The target is a STAS/SEC14 domain-containing protein from an unclassified Winogradskyella, and the sequence here may be just one domain of it. The site combines a strand and loop near the N-terminus with a helical surface that mixes hydrophobic, polar and acidic side chains.

Target sequence: MTDSLHLYFCDITIFKNYFIVVMKEGTDITVGHSDVLFDISKTYFGGKQFVYISNRINSYSVNPNVYKKINEIENLAGFAVVSYGFKTSGNVKIEQLYFDKPIEVFDNINDAKEWAKSVVKNLT

The binder is a nanobody, which starts as: QVQLQESGGGLVQAGGSLRLSCAASGGPLSLFEMAWFRQAPGKAREFAAGISRDGSYTDYEDSVKGRFTISRDNAKNTMYLQMNSLKPEDTAVYYCAAAWSSLSGRRPPESEYDYWGKGTQVTVSS

Every structure and outcome below is computed by a model, and none is measured in the lab. Numbering runs sequentially along each chain and follows no antibody scheme. Each variant is compared with the running best, initially the starting design.

The first edit is Asp114Val, in the binder's CDR3 loop. The aspartate rests against target Leu7 and hydrogen-bonds to the backbone of target Tyr8. Computed binding goes down, and the model cannot place the variant reliably. Valine's branched, nonpolar side chain may be a poor match for the polar backbone here.

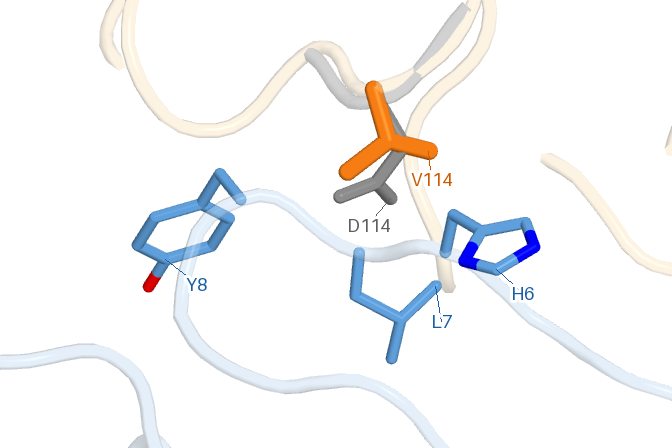
Asp114Val is laid onto the earlier design's pose, with the old side chain gray, the new one orange, and target His6, Leu7 and Tyr8 blue. Dashes in these pictures mark polar contacts in a single prediction; the discussion ignores those that don't recur across predictions.

Ser101Leu changes a small CDR3 residue that only grazes Val36 and Asp39 on the target helix. This edit is expected to hurt. No dependable binding arrangement emerges, perhaps because a bulky, purely hydrophobic side chain sits badly beside the acidic Asp39.

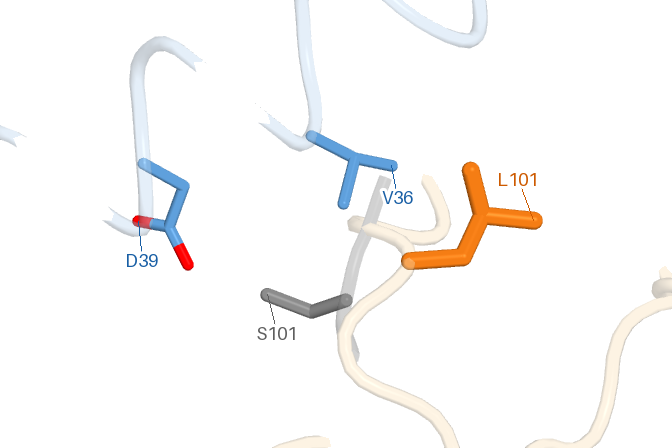
Ser101Leu is overlaid on the earlier design's pose, beside target Val36 and Asp39.

Trp100Arg replaces a CDR3 tryptophan that lies across target Leu5, Val36, Asp39, Ile40 and Thr43 and hydrogen-bonds to Asp39. Computed binding drops, leaving the nanobody's position uncertain. Arginine could in principle pair with Asp39, but its charge is probably unwelcome among the hydrophobic neighbors.

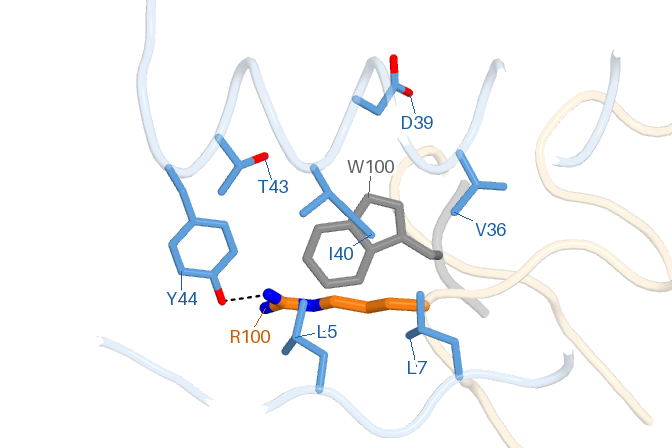
Trp100Arg is shown with target Leu5, Leu7, Val36, Asp39, Ile40, Thr43 and Tyr44.

Trp100Ala trims the same tryptophan to a methyl group, removing the ring that spans strand and helix. Computed binding stays about level, and the edit is not kept. Ala100 now touches target Leu7, while binder Leu31 settles against target Ile40. These new contacts may make up for the missing ring.

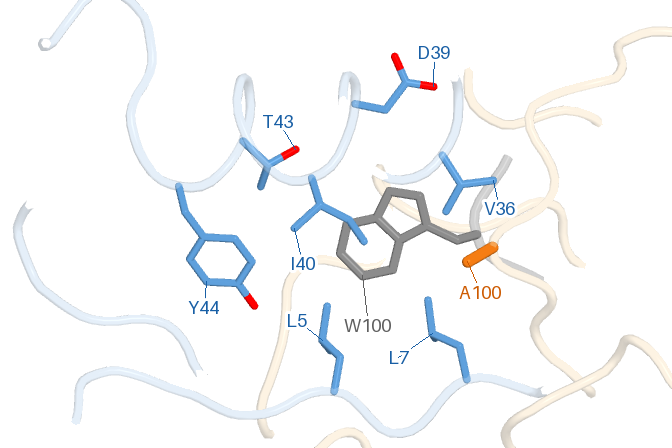
Trp100Ala is shown with target Leu5, Leu7, Val36, Asp39, Ile40, Thr43 and Tyr44.

Asp114Ala returns to the aspartate that meets target Leu7 and the Tyr8 backbone. The change is expected to hurt, and the model finds no convincing placement. Since alanine is small and unbranched, losing the aspartate looks like a better explanation at this position than valine's shape.

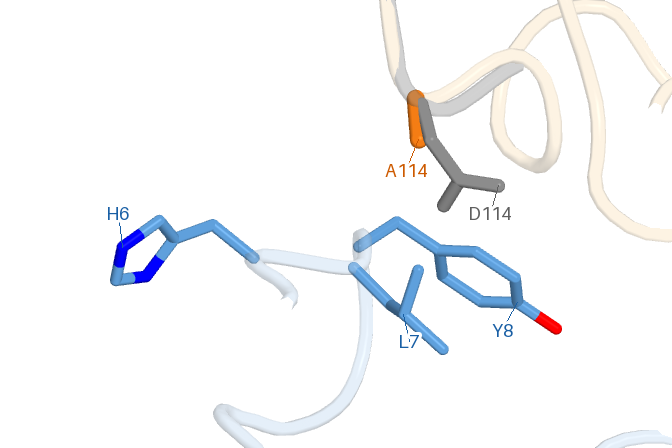
Asp114Ala is laid onto the earlier design's pose, near target His6, Leu7 and Tyr8.

Next door in CDR3, Tyr115Gly strips the side chain from a residue that brushes target Leu5, His6 and Leu7. Computed binding falls, with no trustworthy complex to inspect. The ring may support the loop's shape, and glycine's flexibility could loosen it further.

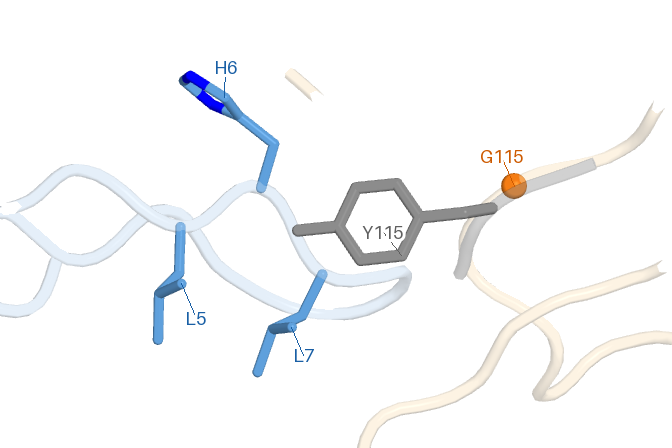
Tyr115Gly appears alongside target Leu5, His6 and Leu7.

Ala99Val enlarges a CDR3 residue that has no consistent contact with the target. Computed binding goes up, and this variant becomes the running best. Val99 makes no lasting contact either, though binder Gln1, in the framework, gains a hydrogen bond to target His6. The benefit is probably indirect, perhaps from firmer packing at the base of the loop.

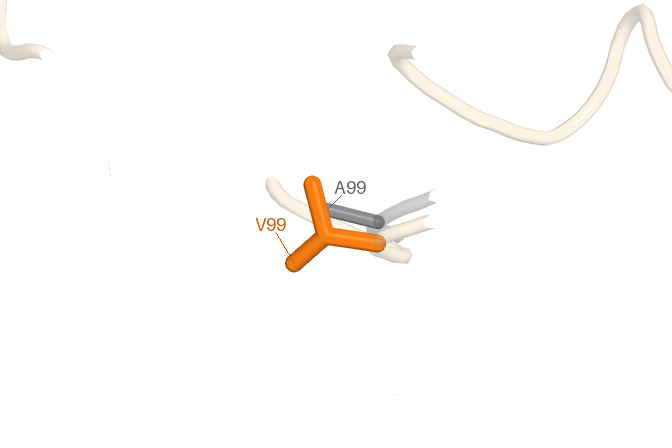
Ala99Val is shown with no target residue close enough to draw.

With Val99 in place, Tyr113Trp swaps one aromatic for another at a CDR3 position that skims target Tyr8. The edit is expected to help and joins the running best. Tryptophan touches Tyr8 just as lightly, so the contacts do not explain the gain.

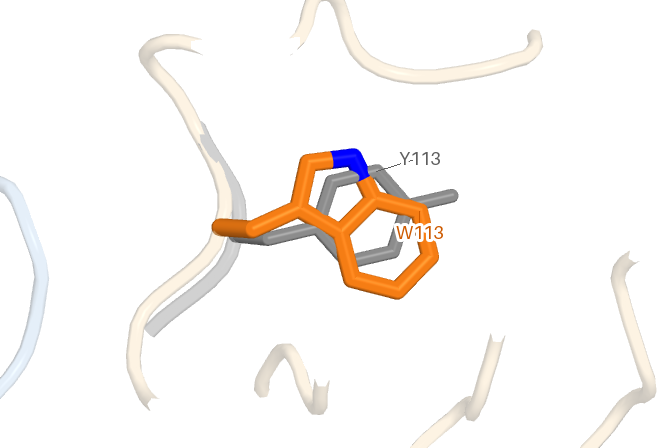
Tyr113Trp is shown without target residues, as none is near enough to draw.

Gly105Arg adds a long, charged side chain at a CDR3 position with no regular target contact. Computed binding is essentially unchanged, so glycine stays. The arginine only just reaches target Tyr8, probably too glancing a contact to matter.

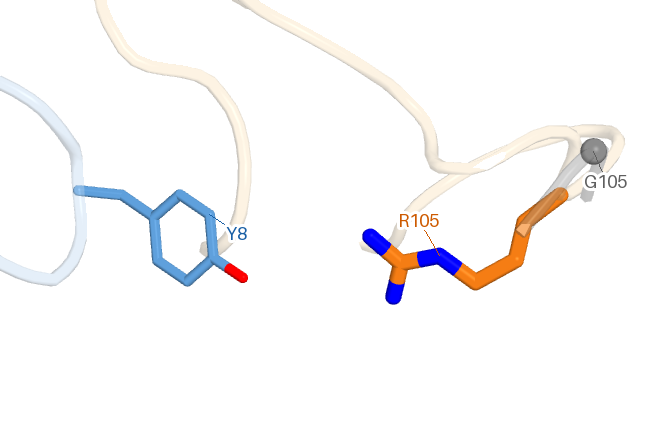
Gly105Arg appears with target Tyr8.

Over in CDR1, Leu31Lys alters a leucine in faint contact with target Thr43 and Tyr44. Computed binding goes down sharply, and the model no longer settles on a placement. Leucine may help form a hydrophobic patch where a charge is costly, though its light contacts alone would not suggest so large an effect.

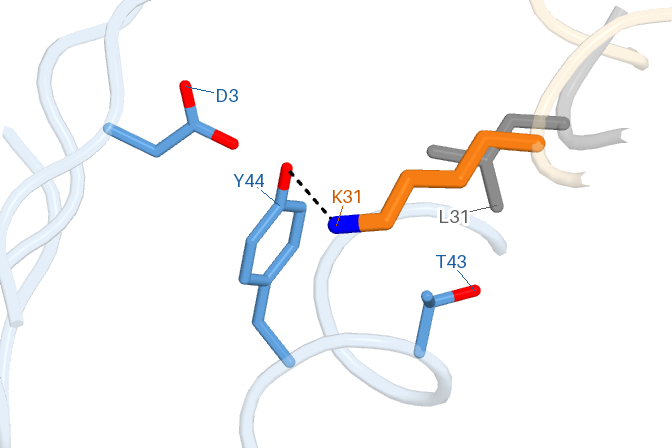
Leu31Lys is shown near target Asp3, Thr43 and Tyr44.

Trp100Met puts a flexible, nonpolar chain in place of the tryptophan, which in the running best covers target Leu5, Val36, Asp39, Ile40, Thr43 and Tyr44 and still hydrogen-bonds to Asp39. This is expected to hurt badly, and it yields no reliable complex. Losing the ring cannot be the whole story, since alanine is tolerated in the starting design. The loop may depend more on tryptophan now that it carries Val99 and Trp113, or alanine may allow a rearrangement that longer side chains block.

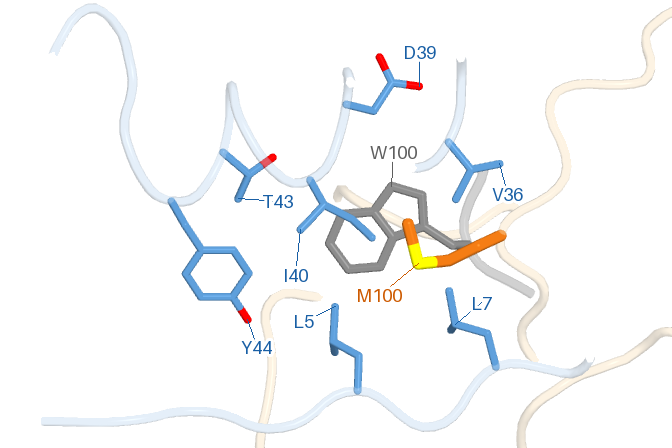
Trp100Met is shown with target Leu5, Leu7, Val36, Asp39, Ile40, Thr43 and Tyr44.

Ser101Gln lengthens the serine, which at this stage only brushes target Val36. Computed binding rises, and the edit is carried forward with Val99 and Trp113. Gln101 lightly touches target Asp35, Val36 and Asp39, and binder Leu103 gains a contact with target His33. A polar amide plausibly suits this acidic stretch better than leucine does, although the two are tried in different backgrounds.

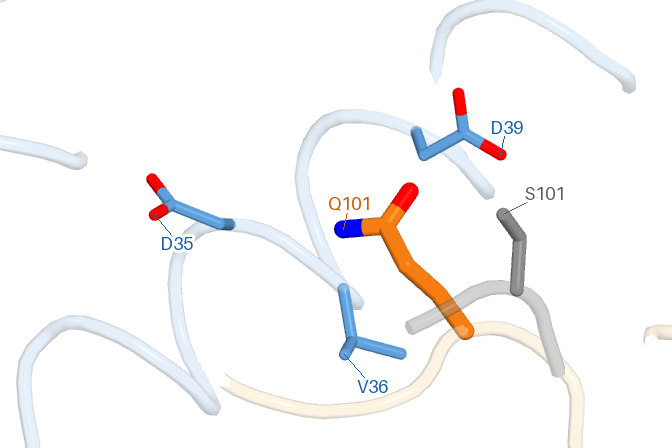
Ser101Gln appears beside target Asp35, Val36 and Asp39.

Leu31Lys comes up again, now with Gln101 present and the leucine still grazing target Thr43 and Tyr44. Computed binding falls steeply, and the binding geometry is unresolved. The repeat strengthens the inference that lysine is a poor fit for this spot.

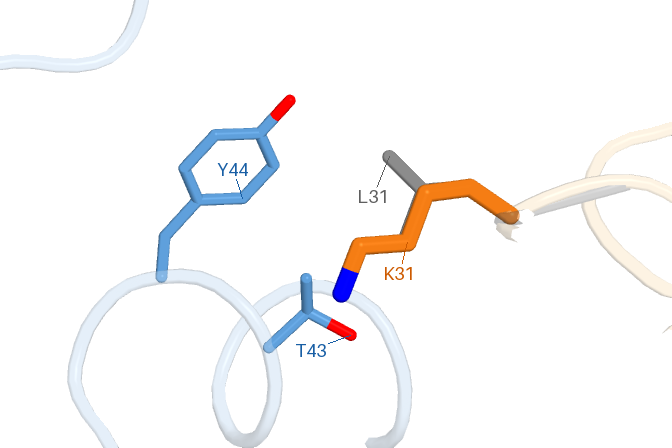
Leu31Lys is overlaid on the earlier design's pose, near target Thr43 and Tyr44.

Val99Asn puts a polar residue of similar size in place of the valine, which by now just touches target Tyr8. The edit is expected to hurt a great deal, and the model cannot position the variant with confidence. With valine favored over both alanine and asparagine, this position seems to want hydrophobic bulk, perhaps to brace CDR3.

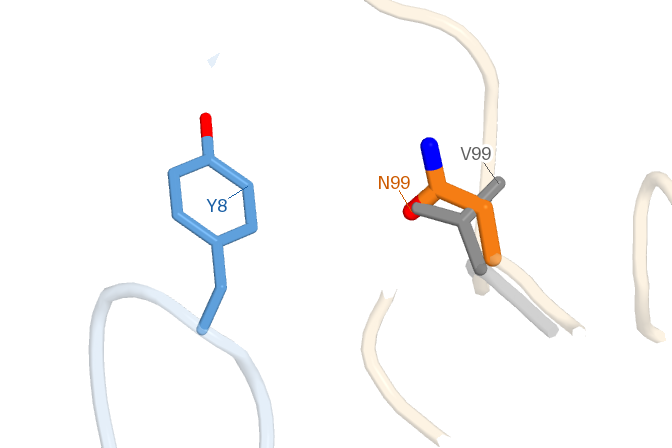
Val99Asn is shown with target Tyr8.

Asp114Gly removes the side chain of the aspartate, which still lies against target Leu7 and bonds to the Tyr8 backbone. Computed binding plunges, and no credible arrangement remains. As with valine and alanine, the missing carboxylate is a likely cause, and extra backbone freedom may add to the cost.

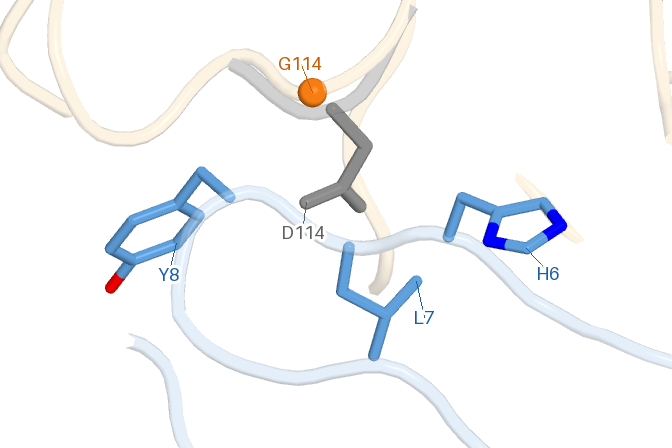
Asp114Gly is laid onto the earlier design's pose, beside target His6, Leu7 and Tyr8.

Leu103Ala shortens a CDR3 leucine that sits against target Gly32 and His33. Computed binding holds roughly steady, and the running best keeps its leucine. Alanine reaches the same residues, which suggests that the longer side chain adds little.

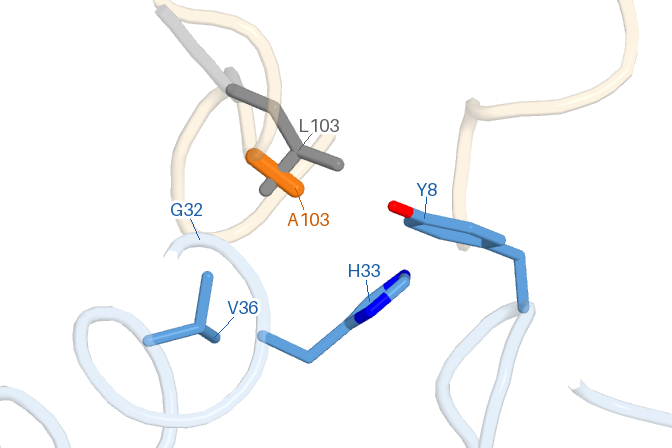
Leu103Ala appears with target Tyr8, Gly32, His33 and Val36.

The best design overall carries Ala99Val, Ser101Gln and Tyr113Trp. Its computed binding is far above that of the start, and the model is moderately confident in its interface.

Final sequence: QVQLQESGGGLVQAGGSLRLSCAASGGPLSLFEMAWFRQAPGKAREFAAGISRDGSYTDYEDSVKGRFTISRDNAKNTMYLQMNSLKPEDTAVYYCAAVWQSLSGRRPPESEWDYWGKGTQVTVSS

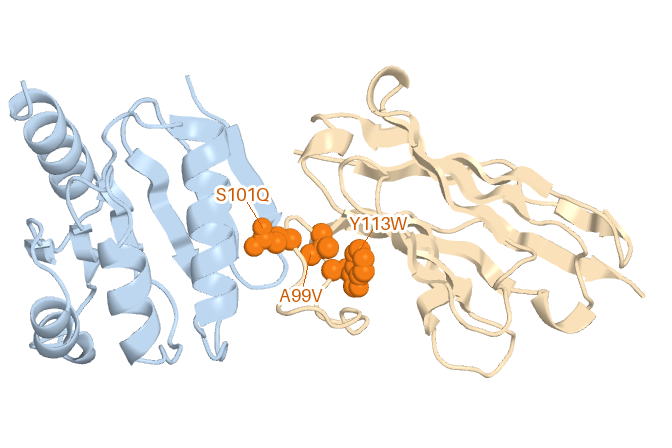
The whole final complex shows the target in pale blue and the binder in pale orange, with side chains that differ from the start as orange spheres.

For this target, the predictions favor a CDR3 that engages both strand and helix. Along the strand and adjoining loop, binder Asp114 meets target Leu7 and hydrogen-bonds to the Tyr8 backbone, and every replacement tried lowers computed binding. Binder Tyr115 bonds to the backbone of target His6, binder Gln1 also bonds to His6, and binder Glu112 rests on target Tyr8. On the helix, binder Arg53 forms a salt bridge with target Asp39. Binder Trp100 hydrogen-bonds to that same aspartate while covering target Leu5, Val36, Ile40, Thr43 and Tyr44.

The predicted gains come from around this core, at binder positions with little direct contact: a hydrophobic valine at 99, a polar glutamine at 101 and a larger aromatic at 113. There seems to be some freedom at 103 and 105, which accept alanine and arginine respectively. The predictions argue against lysine at 31, asparagine at 99, leucine at 101, glycine at 115 and giving up the aspartate at 114. At 100 they disfavor arginine and methionine, and although alanine is tolerated in the starting design, tryptophan remains the best-supported choice.